# Mutations in a helical minibinder against a Eubacteriales DUF5082 protein

The site on the DUF5082 domain-containing protein from Eubacteriales posed a problem of mixed chemistry. Its long helices presented leucines, alanines and tyrosines among charged side chains, so a binder had to cover an extended nonpolar surface while leaving nearby charges paired or exposed to water. All structures and binding outcomes here were computational estimates, and none was measured.

Target sequence: MANKNQATISSAKYEINQANYRISECQNEIQGLEKKIERLEGAKQKLQTYKLNIESEKFDITQKLSCSSWKGSNKEEYEEIAEEQLKPCYQTYYDETDRAVDAIMDEITRLENQIYDQEGVIGWLKSQINSLGNYIETLLN

Starting binder sequence: MIEILKNAEKILEIMIDFLIEFKESSDGDGDLFQIFINGPKEVLKELKKIESKIKKVLARSSQ

This is the structural model for those sequences.
């Protein structure tokens, strides 16, 4: 025979199904955010490698001069260009790369916070599912 | 020296190409990375100008 609580039980079961659907949507969102973070971590690693290469090449500019027997006004002109123009250009290259790394790190943090928010929503939904399940049990007994 | 400069230019070009590709594949982050593309492009232009100056000095030194 039909239980007088049957409509209430069916409504609670519908709410559980809706909560499970929302959990799946949150999990899909987290998966997308994790993929984006993985790409940004890869970009950060590549840029860090470029920074090391720049620093090594900047060092080589001065080391190459110290090992040379080159003399004269043409060497002096090269040294002026290297010190006044080339080294500052490498420093700007380093600084611009460093700014890109910092921006990537900030973006990763922002995306991680979005994941934490989604995990919070999932936790709340799971608590609601448990409460609804207990409620159904009381109505069946 | 010139080989060092050519290596630096190659690395910078690879970095710029990477950033452009990354920007174009990003959802909603494009404007952020455009700013970081413009800086390296200007550095590359300046580096090529300096390379030209150094080539002239080295050519005179070989005489």

The binder had 63 residues, forming two helices joined by a loop. Each variant carried one mutation and was ranked against the template, meaning the best design up to that point.

## Ser25 to Asp

Binder Ser25, at the end of the first helix, hydrogen-bonded to target Arg39. Changing it to Asp left predicted binding about the same. The aspartate only grazed Arg39, so the opposite charges apparently formed no useful pair.

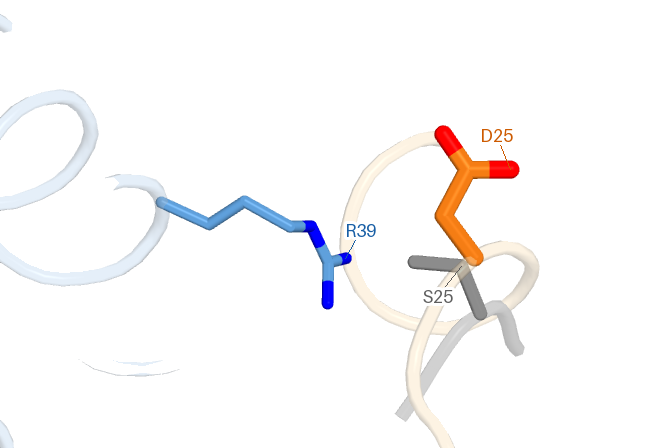
Ser25 to Asp beside target Arg39, with the old side chain gray, the new one orange and the target residue blue. These views use one predicted model apiece and draw its polar contacts as dashes; the text goes by what most predictions agree on, which may be fewer bonds.

## Asp27 to Gln

In the binder's loop, Asp27 made a backbone hydrogen bond to target Lys36. The predicted effect of Gln here was neutral. The glutamine hardly reached Lys36, suggesting that the original bond had contributed little.

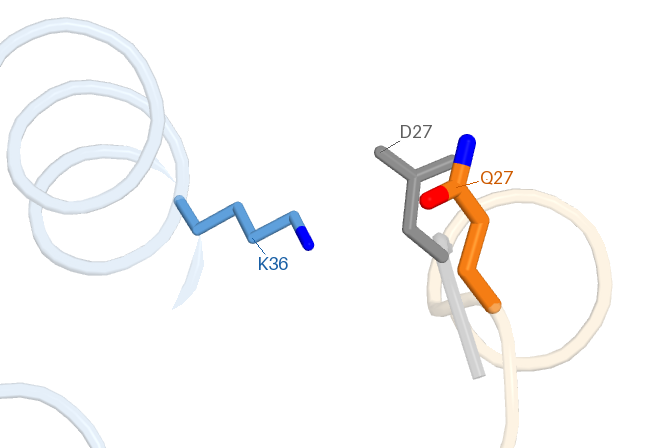
Asp27 to Gln, shown with target Lys36.

## Asp29 to Tyr

Tyr replaced binder Asp29, a loop residue that formed a salt bridge with target Arg110 but lay near the like charge of target Glu107. The model registered no real change. The tyrosine rested against target Leu40 and Glu107 and hydrogen-bonded to the latter, perhaps just compensating for the missing bridge.

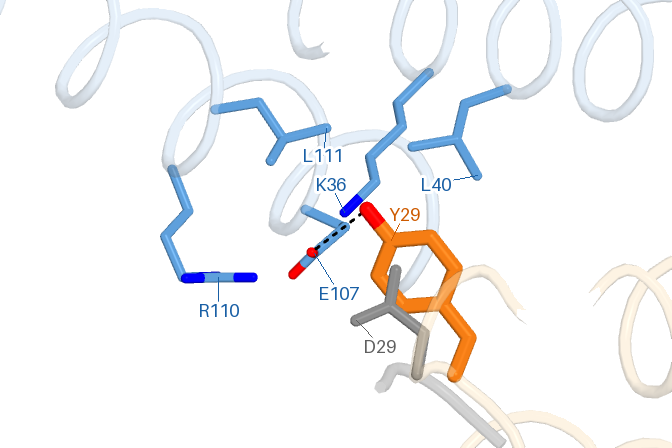
Asp29 to Tyr among target Lys36, Leu40, Glu107, Arg110 and Leu111.

## Arg60 to Glu

Near the end of the second helix, binder Arg60 hydrogen-bonded to target Asn74 and paired with target Glu77. Reversing its charge with Glu was predicted to impair binding. The variant could not be placed reliably on the target, but repulsion from Glu77 was a plausible cause.

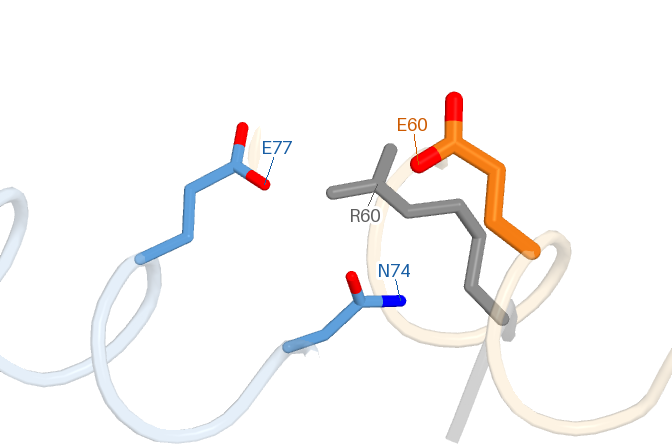
Arg60 to Glu, shown with target Asn74 and Glu77.

## Ile4 to Glu

Binder Ile4, early in the first helix, lay against target Glu57 and Lys64. With Glu in its place, binding was about as likely as before, by the model. The glutamate touched target Ile61 and formed a salt bridge with Lys64, but also approached target Asp60. Attraction and repulsion may have cancelled.

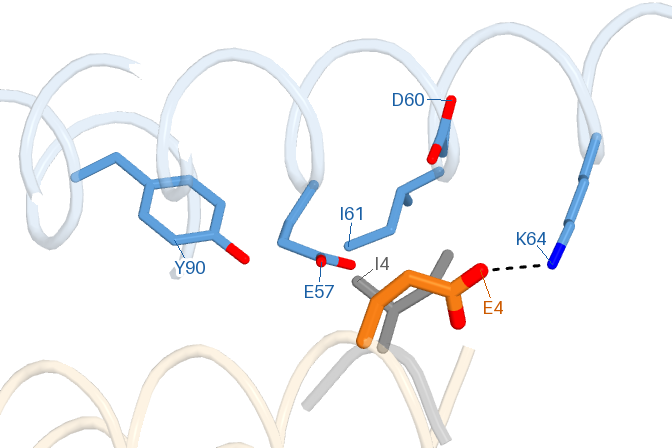
Ile4 to Glu among target Glu57, Asp60, Ile61, Lys64 and Tyr90.

## Phe36 to Ala

On the second helix, binder Phe36 pressed against target Arg99, Ala100 and Ala103. Trimming it to Ala gave a large predicted gain, and this variant became the template.

The alanine only brushed Ala100 and Ala103, but contacts appeared along the binder's first helix: Ala8 met target Tyr93, Leu19 met target Ala100, and Glu21 formed a salt bridge with target Arg39. Some others were lost, including that of binder Met15 with target Tyr50. The bulky ring had probably propped the proteins apart, since a helix face bearing alanines tends to suit a partner that can approach closely.

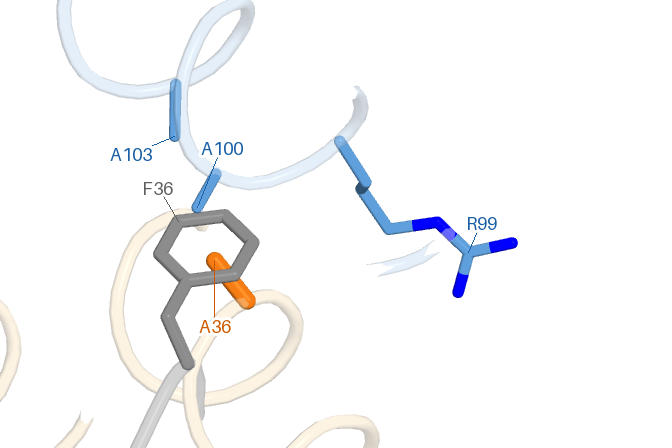
Phe36 to Ala opposite target Arg99, Ala100 and Ala103.

## Ala36 to Leu

The template's Ala36, in light contact with target Ala100 and Ala103, was changed to Leu. The predicted effect was strongly negative. Leucine engaged target Arg99, Ala100 and Ala103, as phenylalanine had, while binder Phe33 lost its hold on target Ala103 and Ile104. Both larger side chains seemed to make local contacts at the expense of the wider fit.

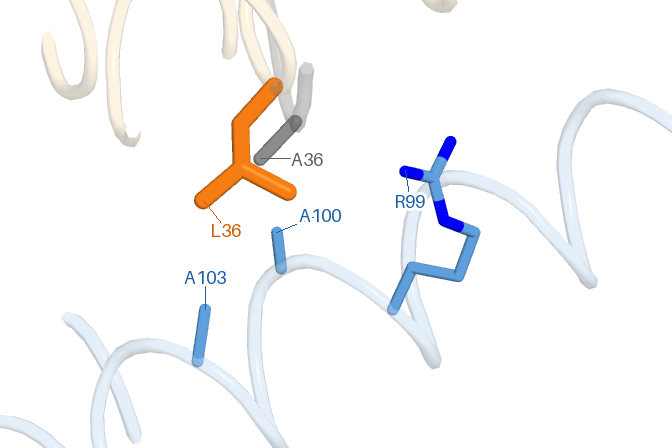
Ala36 to Leu opposite target Arg99, Ala100 and Ala103.

## Phe22 to Asn

From the first helix, binder Phe22 covered target Arg39, Leu40, Ala43 and Ile104. Substituting Asn made the design far less likely to bind, by the model. No dependable arrangement of the complex emerged. A small polar amide presumably could not replace an aromatic ring on this largely nonpolar patch.

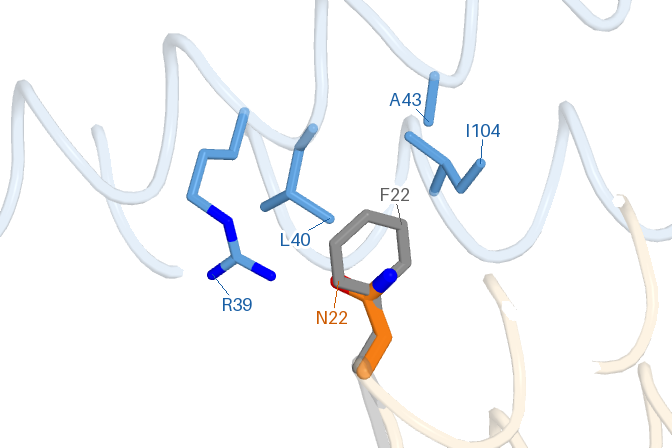
Phe22 to Asn, overlaid on the template's pose, with target Arg39, Leu40, Ala43 and Ile104.

## Leu12 to Gln

Gln took the place of binder Leu12, which leaned on target Tyr93 from the first helix. A large predicted loss followed. The glutamine found no stable partner, and the binder shifted, separating its Met1 from target Ile61 and its Leu5 from target Leu86. Nonpolar packing against the tyrosine may have kept the whole helix aligned.

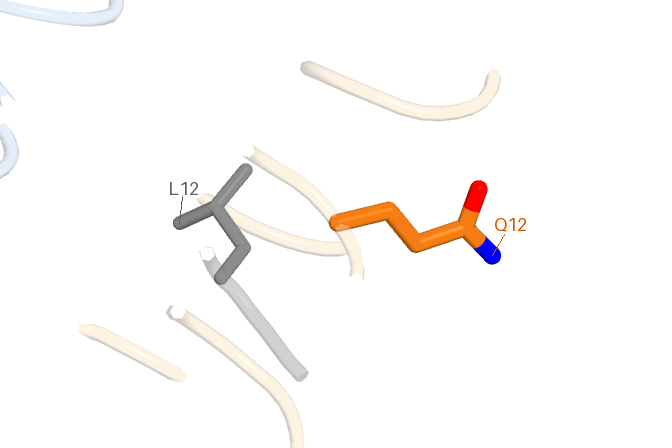
Leu12 to Gln, with the template superimposed on the variant's pose.

## Phe33 to Lys

Binder Phe33, early in the second helix, contacted target Ala103, Ile104 and Glu107. Mutation to Lys was predicted to impair binding severely. The lysine made no lasting contact, even with Glu107, and binder Phe22 moved from target Arg39 and Ala43 to Glu107. The ring at position 33 had likely both covered nonpolar surface and helped position the nearby aromatic side chains.

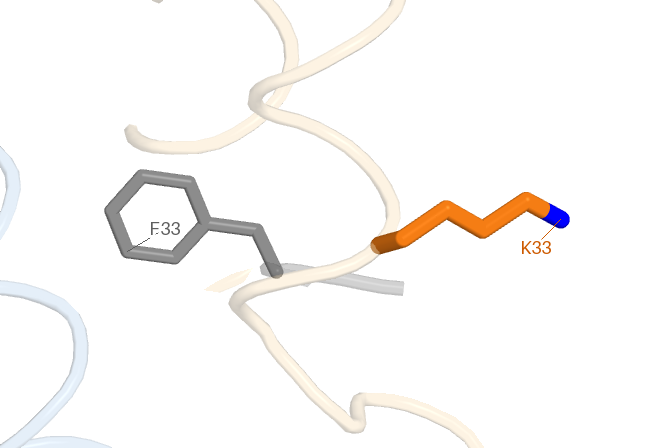
Phe33 to Lys, with the template superimposed on the variant's pose.

## Phe18 to Arg

In the first helix, binder Phe18 lay along target Lys46. Exchanging it for Arg produced a large predicted loss. The binder's placement became uncertain, so no new contacts could be assigned. An aromatic ring can rest on a lysine's hydrocarbon stem, whereas arginine may have been repelled by its charged tip.

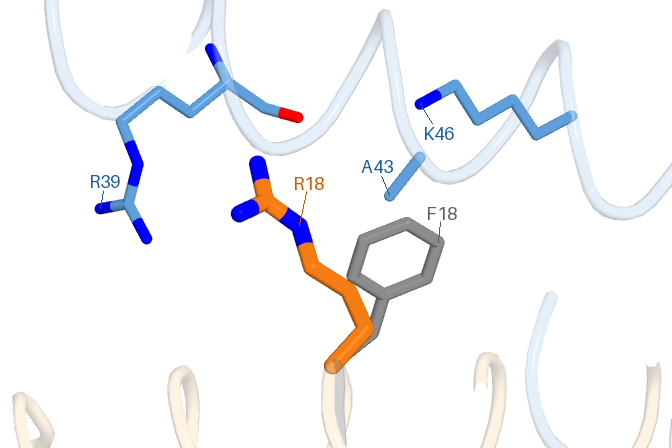
Phe18 to Arg, overlaid on the template's pose, with target Arg39, Ala43 and Lys46.

## Ser26 to Thr

Binder Ser26, which hydrogen-bonded from the loop to target Glu107, became Thr. Predicted binding was essentially unchanged. Threonine kept that bond and added one to target Arg110, but a bond in competition with water was probably worth little.

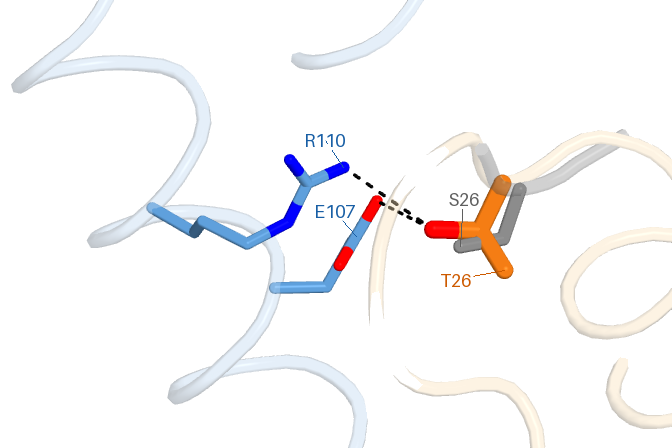
Ser26 to Thr beside target Glu107 and Arg110.

## Met15 to Gln

Midway along the first helix, binder Met15 nestled against target Leu47 and Thr97. For Gln, the predicted effect was sharply negative. The glutamine touched target Leu47, Tyr50 and Tyr93 and hydrogen-bonded to Tyr93, but binder Ala8, Leu19 and Glu21 lost the contacts they had gained with Phe36 to Ala. The new bond apparently did not repay the cost of burying an amide and disturbing the helix's seating.

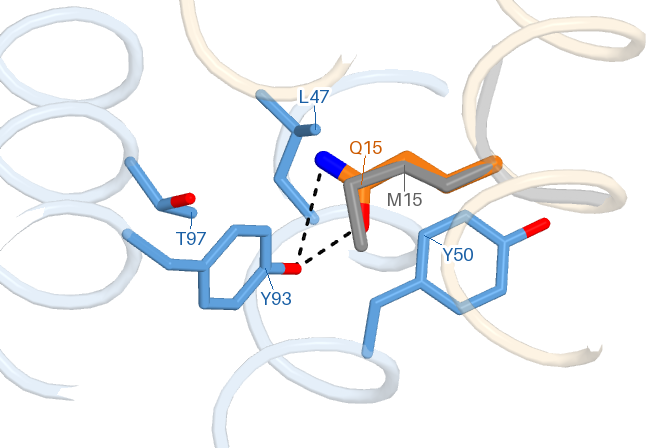
Met15 to Gln, with the template laid onto the variant's pose, among target Leu47, Tyr50, Tyr93 and Thr97.

## Asp27 to Glu

In this template, binder Asp27 formed a salt bridge with target Arg110 and sat near target Glu107. Lengthening it to Glu brought neither a predicted gain nor a loss. The glutamate scarcely met Arg110. As with Gln earlier, this loop position's contacts appeared dispensable.

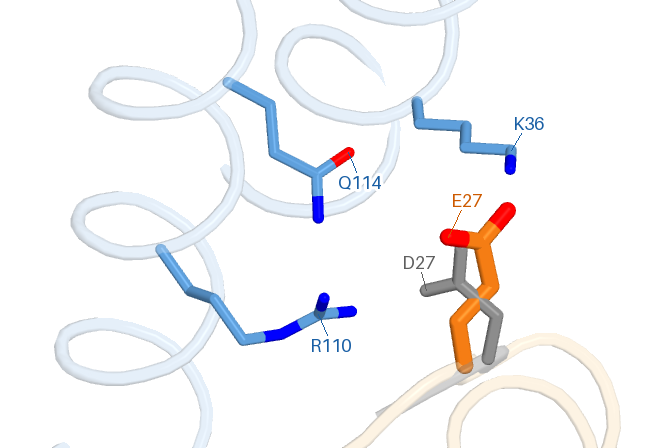
Asp27 to Glu, shown with target Lys36, Arg110 and Gln114.

## Ile4 to Asn

Binder Ile4, still resting on target Glu57 and Lys64, was changed to Asn. By the model, this variant was much less likely to bind. Asparagine hydrogen-bonded to both residues and touched target Ile61, yet binder Ala8, Leu19 and Glu21 again lost contacts.

The contacts did not fully explain why Glu had been tolerated. Its longer chain and salt bridge may have compensated for the missing isoleucine, but it was also tested on a different template.

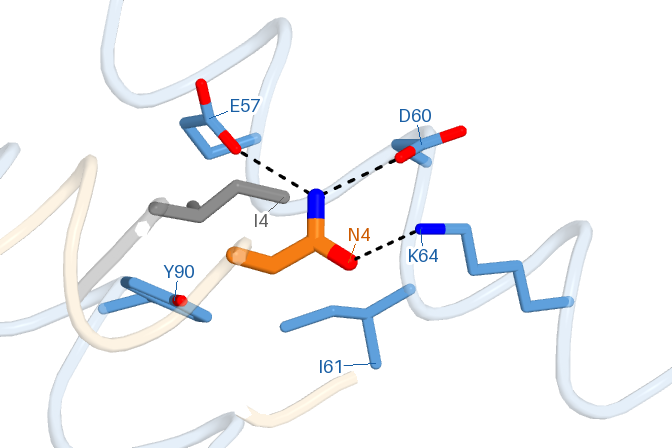
Ile4 to Asn among target Glu57, Asp60, Ile61, Lys64 and Tyr90.

## Arg60 to Ser

Ser replaced binder Arg60, the salt-bridge partner of target Glu77. The predicted effect was negligible. Serine only skimmed target Asn74, while neighboring binder Ser61 gained contact with it. The bridge thus seemed optional, and the earlier result with Glu more likely reflected the added negative charge than the missing arginine.

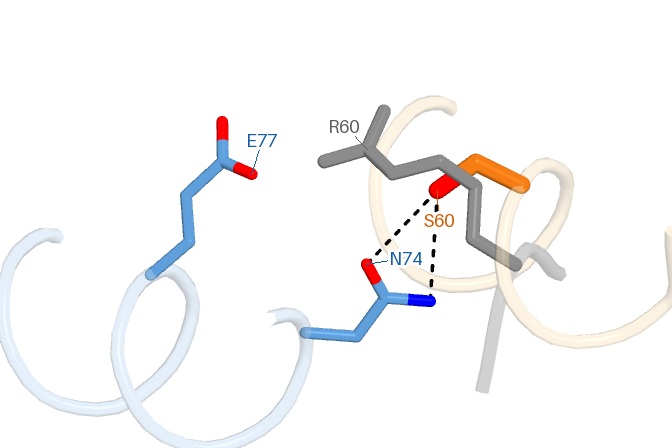
Arg60 to Ser, shown with target Asn74 and Glu77.

## Ala8 to Leu

Binder Ala8 sat against target Tyr93. Enlarging it to Leu was predicted to impair binding greatly. The model gave no trustworthy placement for this variant. The space between the helices probably accommodated a methyl group but not a branched side chain, however nonpolar.

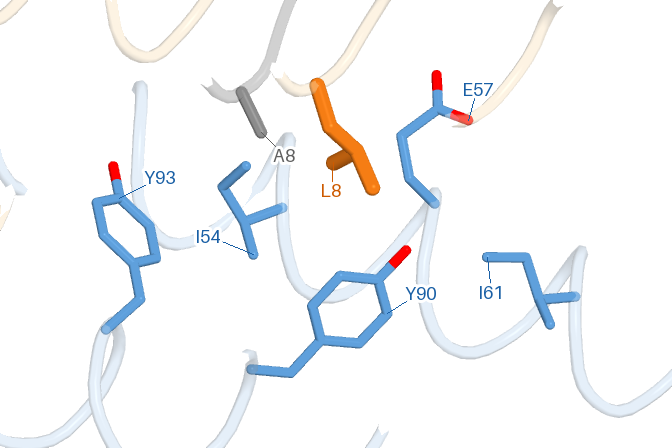
Ala8 to Leu among target Ile54, Glu57, Ile61, Tyr90 and Tyr93.

## Pro40 to Leu

Within the second helix, binder Pro40 touched target Glu96. Mutation to Leu was predicted to improve binding, and the variant became the template.

Leucine kept the Glu96 contact. Elsewhere, binder Met15 reached target Tyr50, binder Ile35 reached target Arg99, and binder Leu19 took over from Phe22 against target Ile104. Proline lacks the backbone hydrogen needed for helical hydrogen bonding, so replacing it may have let the helix settle more evenly.

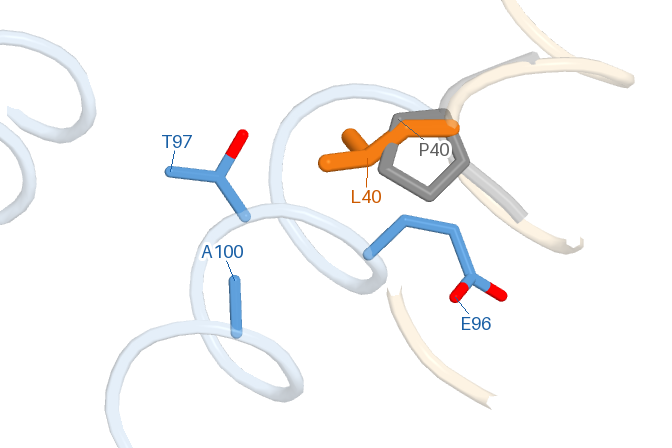
Pro40 to Leu beside target Glu96, Thr97 and Ala100.

## Phe36 to Ala with Pro40 to Leu

The best design overall carried these two mutations. It showed a large predicted gain over the start, and its interface was modelled with confidence.

Final binder sequence: MIEILKNAEKILEIMIDFLIEFKESSDGDGDLFQIAINGLKEVLKELKKIESKIKKVLARSSQ

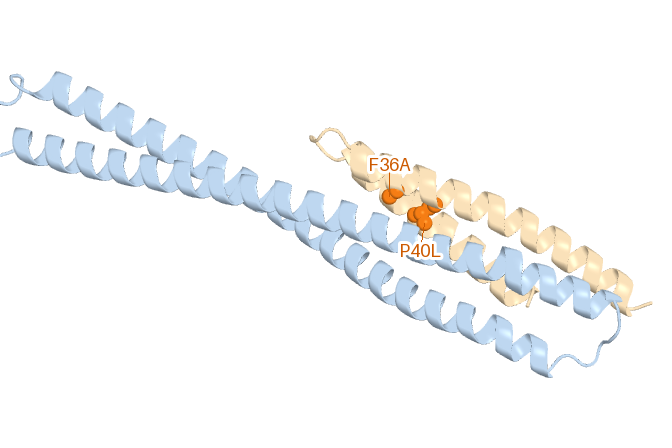
The whole final complex, with the target pale blue, the binder pale orange and the side chains from Phe36 to Ala and Pro40 to Leu as orange spheres.

## What the predictions favored

The predictions favored a binder with nonpolar side chains running along the interface: Leu12 on target Tyr93, Met15 among target Leu47, Tyr50, Tyr93 and Thr97, Phe18 on target Lys46, Phe22 on target Arg39, Leu40 and Ala43, and Phe33 on target Ala103 and Ile104. The polar or charged replacement tried at each gave a large predicted loss. Ile was also the safer choice at binder position 4. Binder Ile50, Ile54 and Val57 extended the packing but were never varied.

Size mattered as well. The model preferred Ala at binder position 8, facing target Tyr93, and at position 36, facing target Ala100. At binder position 40 it preferred helix-compatible Leu to Pro. Binder positions 25, 26, 27 and 29 tolerated the mutations tried without benefiting, and position 60 accepted Arg or Ser.

The predictions argued against bulk where the helices approached closely, against a negative charge opposite target Glu77, and against giving up nonpolar packing for extra hydrogen bonds.